Target, [ribosomal protein bS18]-alanine N-acetyltransferase from Eubacteriales: MIRRAEEGDIGGITELEHSALLHPWDIGDIERLVSSEGKNALVYEEDGAIVGYIGYSLVLDEAEIGNICVLDRYRRRGIASSLLDAVGEDLRRRGVATVFLEVEDGNDPAKALYLKKGFEVISVRRDYYGAGRDAHIMRWIL

Starting design, a 67-residue minibinder: MSEEELREAFRRYFDRTRRRDPDLPKSTILREFLAARGGPPPKPFSDAEMRVYRDVLERYREELRRR

A model of the two together, with the target as the first chain:
């Protein structure tokens, strides 16, 4: 089930990032994500464990999606899609008008998910993640 | 660099960048500014960076209200 992340979840989110991402955020970054004003995370909990999460932030009427992670053995079950839906609902309730994200060129599964939700590519930034690693900047108008 | 120095330097960078690319997200402009200064890879903004971001958004919204 999806719920807002709490301080007790920081360890589990950190472990999830390290298992799912090549360049995970460190525990201090996750702590700030969960604890700092204007930053948020939702967790997907199943079988007493965190199997997915989404980090995001907002300032005034704008928001940015950070990382989405799902445990590999829980993939292709719609968990990332459900997490995005939950963020959208939260952001609408909080008066957010526009959501942005950056996704690496070549990350086709993530781009497909975002396009399906209504994000559109608005810019391409060369070398954003390093030499030869471009980003697509996407926008979702809520 | 102090938060005040960050704010002023970013404000100048932001103004230049928006003249060239008016539709670029403000958060993206801030991330590119930080990266050009040898900043960390894409990560959650620090508290200071969030305050600088909020200041830029507030100023932009005031400009829109004035036309």
């Amino acid at each position: 089930m999806i719920r807002r992340a709490e301080e007790g979840d920081i360890g589990g989110i950190t472990e999830l990032e390290h298992s799912a991402l090549l360049h995970p955020w460190d525990i201090g970054d996750i702590e700030r994500l969960v604890s700092s004003e204007g930053k948020n995370a939702l967790v997907y909990e199943e079988d007493g464990a965190i199997v997915g999460y989404i980090g995001y932030s907002l300032v005034l009427d704008e928001a940015e999606i950070g990382n989405i992670c799902v445990l590999d053995r829980y993939r292709r079950r719609g968990i990332a899609s459900s997490l995005l839906d939950a963020v959208g609902e939260d952001l609408r309730r909080r008066g957010v008008a526009t959501v942005f994200l950056e996704v690496e060129d070549g990350n086709d599964p993530a781009k497909a998910l975002y396009l399906k939700k209504g994000f559109e590519v608005i810019s391409v930034r060369r070398d954003y993640y390093g030499a030869g690693r471009d980003a697509h900047i996407m926008r979702w108008i809520l | 660099m102090s938060e005040e120095e960050l704010r002023e330097a970013f404000r100048r960078y932001f103004d230049r960048t928006r003249r060239r690319d008016p539709d670029l997200p403000k958060s993206t402009i801030l991330r590119e500014f930080l990266a050009a200064r040898g900043g960390p890879p894409p990560k959650p903004f620090s508290d200071a960076e969030m305050r600088v971001y909020r200041d830029v958004l507030e100023r932009y919204r005031e400009e829109l209200r004035r036309r």

All structures and effects described here are model predictions, and none has been checked by experiment.

## Mutant 1: L24K/K43Y

L24K/K43Y was predicted to impair binding severely relative to the starting design, which remained the reference (the best design so far). Binder loop residue L24 had rested against target R125, while K43, also in a loop, had formed salt bridges with target D26 and D29. The mutant could not be placed reliably on the target. Putting a lysine beside an arginine and removing a positive charge from an acidic patch could each have been costly.

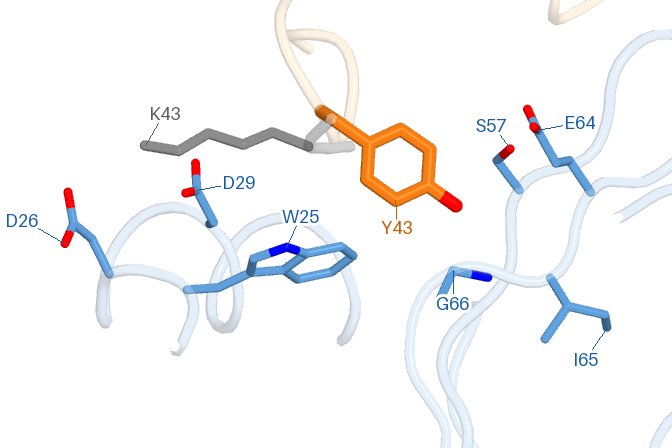
K43Y near target W25, D26 and D29, with the old side chain in gray, the new one in orange and target residues in blue. These views use one predicted model apiece and draw its polar contacts as dashes; the description keeps to bonds found in a majority of the models.

## Mutant 2: D21N/E32K

The pair D21N/E32K was predicted to impair binding and was discarded. Binder D21, in a loop, and E32, in helix 2, had both formed salt bridges with target R125, and E32 had also touched target Y128. No dependable binding mode emerged for the mutant. Neutralizing one acid and reversing the charge of the other probably left this surface poorly matched to the arginine.

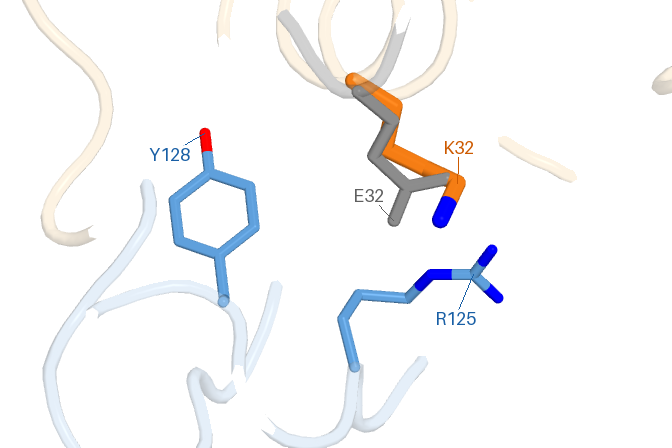
E32K near target R125 and Y128, with the mutant superimposed on the reference pose.

## Mutant 3: D47L/Y53N

Predicted binding was also impaired by D47L/Y53N, and the reference stood. In binder helix 3, D47 had paired with target K39, while Y53 had lain against target V59 and hydrogen-bonded to target E62. Leucine cannot form a salt bridge, and asparagine has neither the reach nor the nonpolar surface of tyrosine. Either might explain the result, although the mutant's position was too uncertain to assign new contacts.

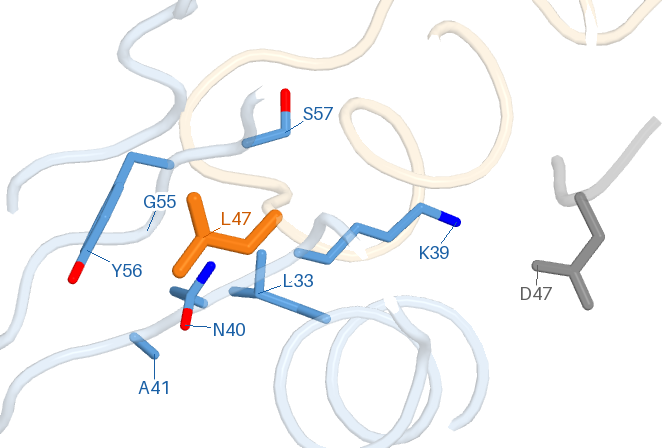
D47L near target L33, K39 and S57, with the mutant overlaid on the reference pose.

## Mutant 4: F45D/M50I

F45D/M50I was predicted to impair binding and was not kept. Binder loop residue F45 had hydrogen-bonded to target K39 through its backbone, and M50 in helix 3 had contacted target V59. Again, the modelled placement was unreliable. Aspartate retains the backbone groups, so any harm at position 45 may have come indirectly from exchanging a ring for a charge. The shorter, branched isoleucine may also have fitted less well.

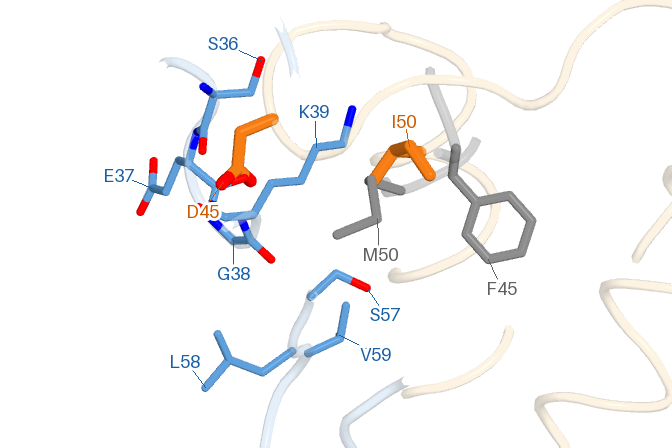
M50I and F45D near target K39, S57 and V59, with the mutant superimposed on the reference pose.

## Mutant 5: P42W

P42W was predicted to improve binding and became the reference. The binder's loop proline had made a backbone hydrogen bond to target W25. The tryptophan instead lay against target Y129, and neighboring binder P41 gained contact with target Y128. As the only change, it accounted for the gain, plausibly by offering a broad ring to an aromatic region of the target.

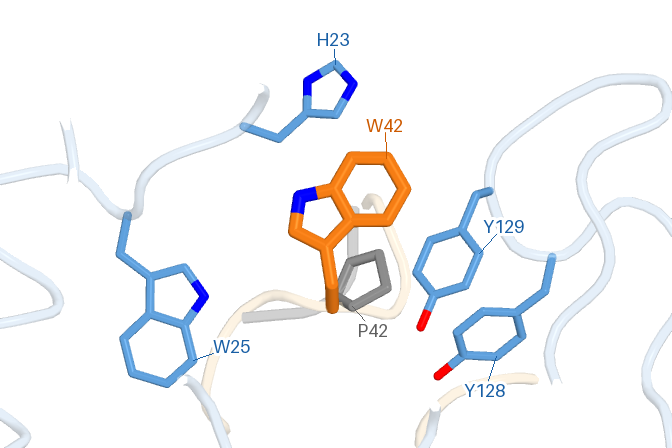
P42W among target H23, W25, Y128 and Y129.

## Mutant 6: R31A

With R31A, binding was predicted to be greatly impaired, so the arginine was retained. From binder helix 2, R31 had formed a salt bridge with target E64, and the alanine mutant had no convincing placement. This single change identified R31 as important, most likely because its long, positive side chain reached an acidic site on the target's strands.

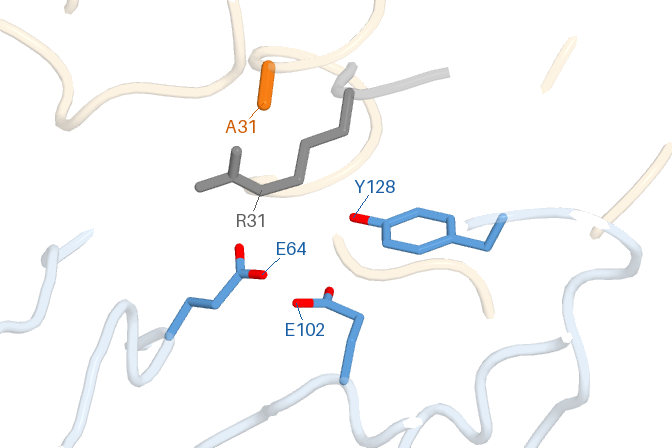
R31A near target E64, E102 and Y128.

## Mutant 7: T17A/G39V

T17A/G39V was predicted to improve binding, and both changes joined P42W in the reference. Neither binder position, 17 in helix 1 or 39 in a loop, contacted the target consistently before or after. Elsewhere, binder T28 gained contact with target I137, P41 reached target Y129, and W42 exchanged Y129 for target H23. Alanine favors helices and valine restricts a loop more than glycine does, so the benefit may have been conformational, but the contacts did not establish a cause.

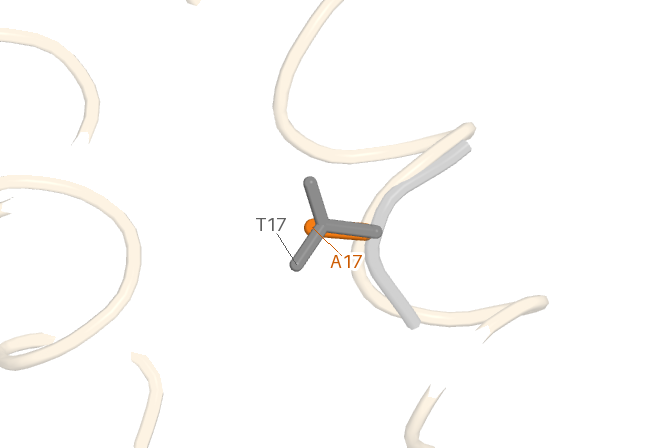
T17A, with no target residue near enough to be drawn.

## Mutant 8: T28W/R54V

Combining T28W with R54V was predicted to impair binding, and neither was adopted. In binder helix 2, T28 had touched target I137, whereas tryptophan also reached target E102, R125 and Y128. In helix 3, V54 preserved the arginine's contact with target V59. However, binder D21 and L24 lost target R125, and M50 lost V59. The bulky ring may have displaced neighboring interactions, although its effect was not separated from that of R54V.

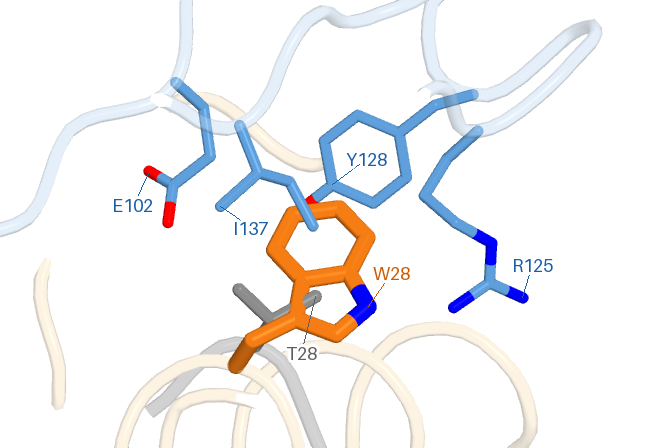
T28W among target E102, R125, Y128 and I137.

## Mutant 9: K26R/S46P

K26R/S46P left the reference in place, as it was predicted to impair binding. In binder helix 2, R26 kept the lysine's salt bridge to target E62 and added a backbone hydrogen bond there and a bridge to target D61. Loop residue 46 lost its marginal contact with target K39. Meanwhile, the bridges from binder R31 to target E102 and from K43 to target D26 disappeared. These losses, or the rigidity of proline, may have outweighed the local gains.

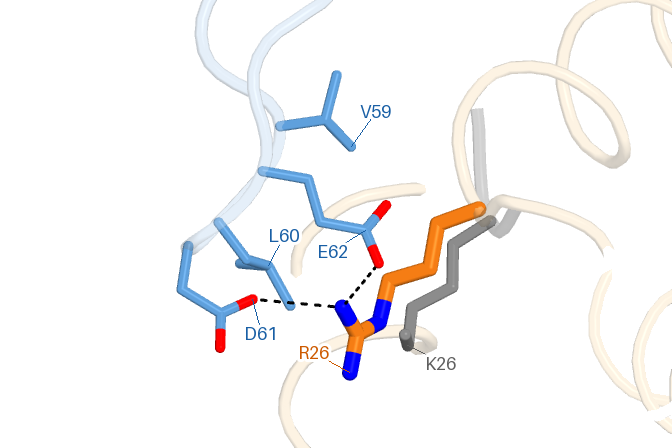
K26R near target V59, L60, D61 and E62.

## Mutant 10: S46W/E58L

For S46W/E58L, the prediction was impaired binding, and the mutant was set aside. Binder S46 had only grazed target K39, whereas tryptophan contacted target D29, R32 and L33 and hydrogen-bonded to D29. In helix 3, L58 touched target L60 as the glutamate had. Salt bridges from binder D21 to target R125 and from R31 to target E102 were lost, as was the contact of Y53 with target V59. The added surface apparently did not compensate for disturbances elsewhere.

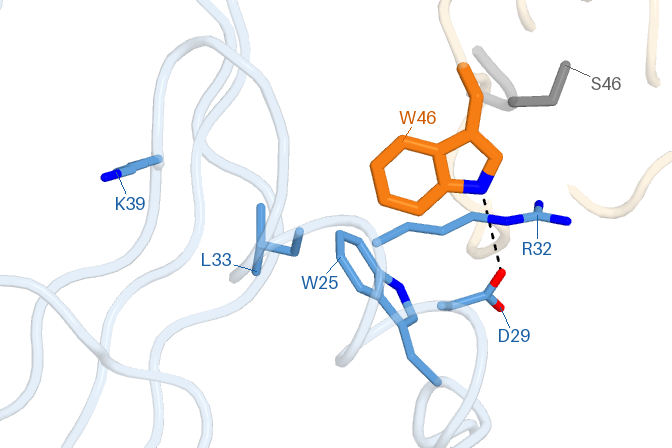
S46W near target W25, D29, R32, L33 and K39.

## Mutant 11: Y53M

Y53M was predicted to leave binding essentially unchanged and was not carried forward. The tyrosine in binder helix 3 had contacted target V59 and hydrogen-bonded to target E62, while methionine only brushed V59. Binder T28 gained a hydrogen bond to target E102, but K43 lost its bridge to target D26. The tyrosine's ring and hydroxyl thus appeared dispensable, at least with another sizeable nonpolar residue in their place.

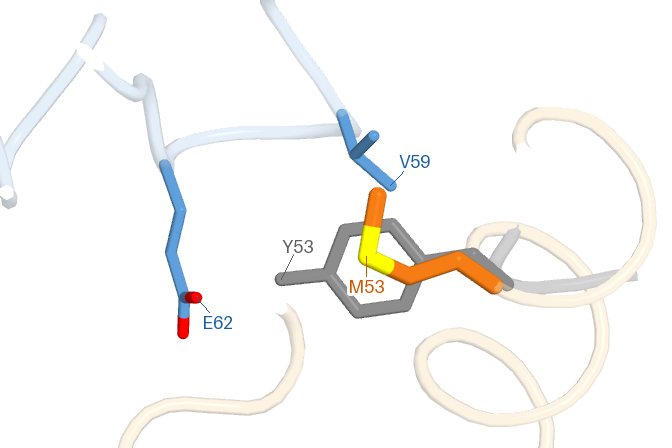
Y53M beside target V59 and E62.

## Mutant 12: D23E/R61L

D23E/R61L had no appreciable effect on predicted binding, and the reference was kept. Binder loop residue D23 had only skimmed target I122, but the longer glutamate formed a salt bridge with target R139. In helix 3, L61 maintained contact with target L60 while giving up the arginine's bridge to target D61. A gain and a loss may have cancelled, or both may have mattered little.

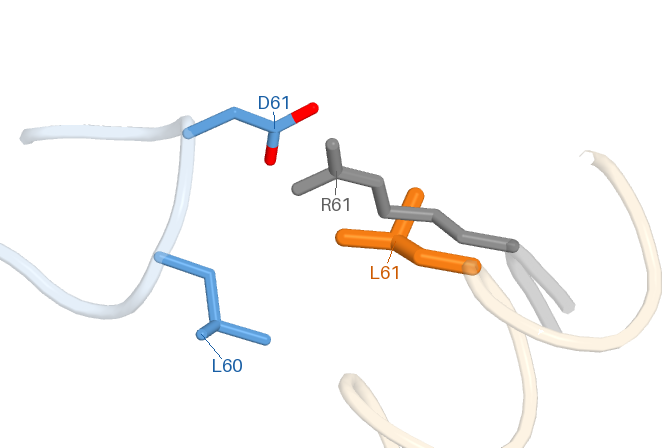
R61L beside target L60 and D61.

## Mutant 13: W42L

The single change W42L was predicted to impair binding, so tryptophan stayed. In the reference, this binder loop residue contacted target H23 and made a backbone hydrogen bond to target W25. Leucine kept the bond but touched target Y129 instead of H23. Binder P41 lost Y129, and R31 lost its bridge to target E102. Together with mutant 5, this suggested that the site favored a large aromatic ring over a smaller aliphatic group.

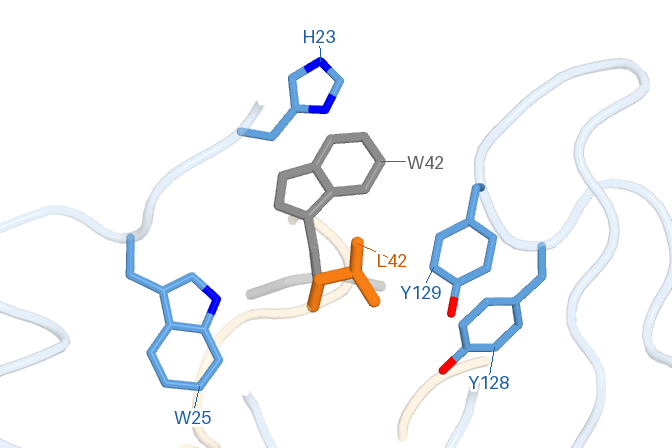
W42L among target H23, W25, Y128 and Y129.

## Mutant 14: E32D/W42P

E32D/W42P was predicted to impair binding and was dropped. The shorter acid in binder helix 2 still paired with target R125, but the restored proline at position 42 kept neither the contact with target H23 nor the bond to target W25. The binder shifted, with D21 and L24 losing R125 and P25 losing target I122. Removal of the tryptophan was a likely contributor, although shortening the acid could also have played a part.

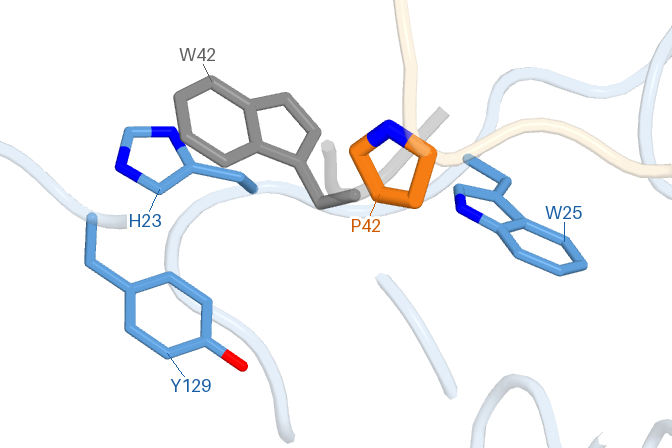
W42P near target H23, W25 and Y129.

## Mutant 15: L24I/R31P

Impaired binding was likewise predicted for L24I/R31P, which was not retained. Binder I24 lacked the leucine's steady contact with target R125. P31 lost the arginine's salt bridges to target E64 and E102 and made only glancing contacts, while binder P25 lost target F100 and I137. The outcome agreed with mutant 6 in pointing to a need for R31, and proline may additionally have distorted helix 2.

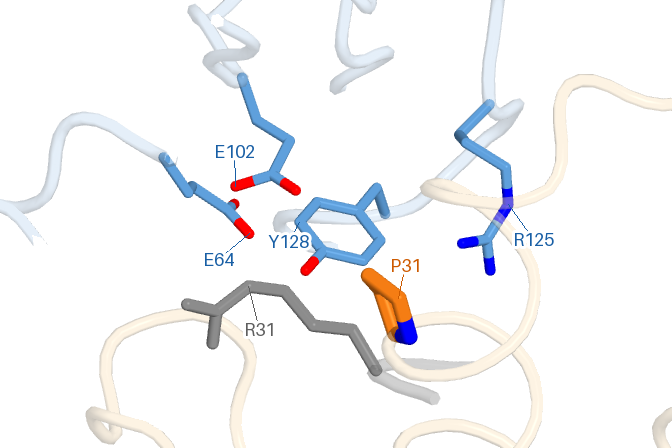
R31P near target E64, E102, R125 and Y128.

## Mutant 16: W42P/M50F

W42P/M50F was predicted to impair binding markedly, and the reference held. Proline again removed the contacts of binder position 42 with target H23 and W25, whereas F50 in helix 3 still touched target V59. Salt bridges from binder R31 to target E102 and from R61 to target D61 were also lost. The penalty exceeded that of mutant 14, hinting that the rigid phenylalanine was poorly accommodated, but M50F was not examined alone.

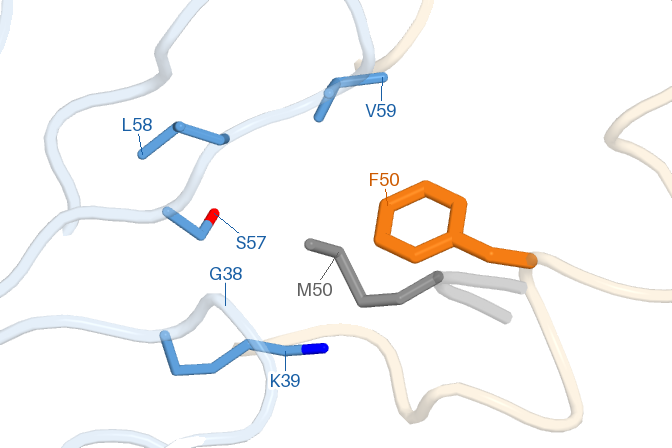
M50F near target G38, K39, S57, L58 and V59.

## Mutant 17: R54A/E58R

Predicted binding stayed about the same with R54A/E58R, and neither change was kept. In binder helix 3, R54 had rested against target V59 and E58 against target L60. Their replacements made only faint contact with these residues. Neither original side chain had formed a salt bridge with the target, which may explain why truncation and charge reversal were tolerated together.

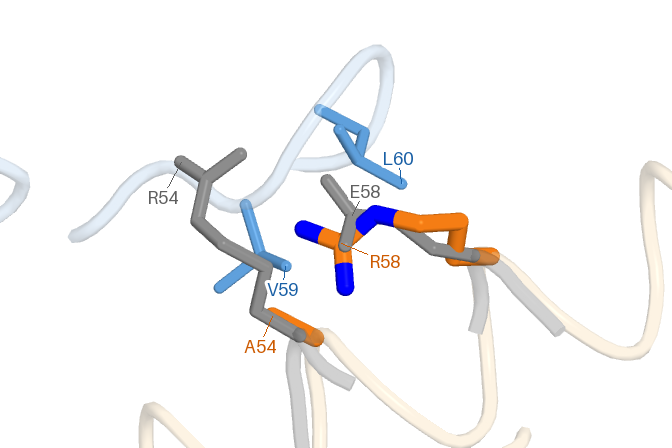
R54A and E58R beside target V59 and L60.

## Mutant 18: D23E/K26A

D23E/K26A was predicted to improve binding substantially and became the reference. As in mutant 12, binder E23 replaced a marginal contact with target I122 by a salt bridge to target R139. A26 in helix 2 gave up the lysine's bridge to target E62, which binder R61 took over, and D21 lost its bridge to target R125. Removing the lysine may have relieved competition for E62 or stabilized the helix. Because D23E had brought no net gain alongside R61L, the benefit may have depended on K26A, on retaining R61, or on both.

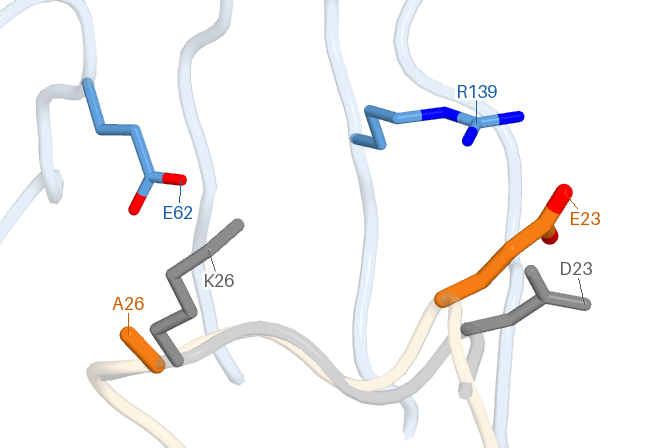
D23E and K26A with target E62 and R139.

## Final design and target preferences

Mutant 18 was the best design overall, carrying T17A/D23E/K26A/G39V/P42W. It had a confidently modelled interface and was predicted to bind far better than the starting design.

Final sequence: MSEEELREAFRRYFDRARRRDPELPASTILREFLAARGVPPWKPFSDAEMRVYRDVLERYREELRRR

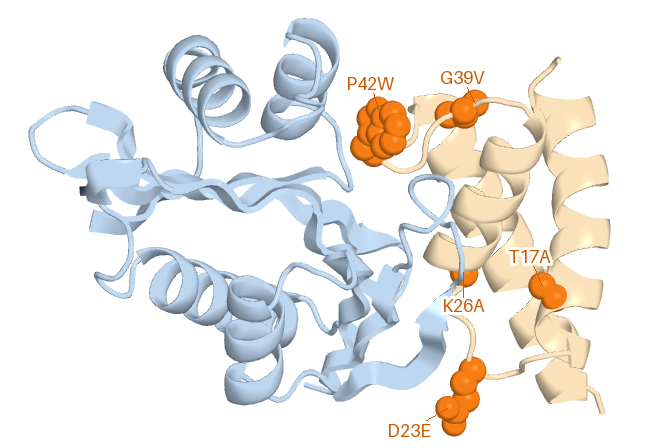
The whole final complex, with the target in pale blue, the binder in pale orange and side chains differing from the start as orange spheres.

The predictions most clearly favored arginine at binder position 31, facing target E64 and E102, and tryptophan at 42, beside target H23 and W25. Both were supported by single changes. Evidence from paired changes and contacts favored acids at binder positions 23 and 32 for target R139 and R125, and positive residues at 43 for target D26 and D29 and at 61 for target D61 and E62. Small side chains suited binder positions 26 and 28, and A17 with V39 helped without steady target contact.

In the final model, nonpolar contact came from binder L24 against target R125, P25 against target F100, I122 and I137, and P41 and P44 against the aromatic loops. Binder M50, Y53 and L57 covered target V59, L60 and E62, with some latitude at positions 53, 54 and 58.

The predictions argued against removing R31 or shrinking W42 and, less directly, against placing lysines opposite target R125 or adding bulk at binder positions 28, 46 and 50. Extra local contacts were not favored when established interactions elsewhere were lost in numbers.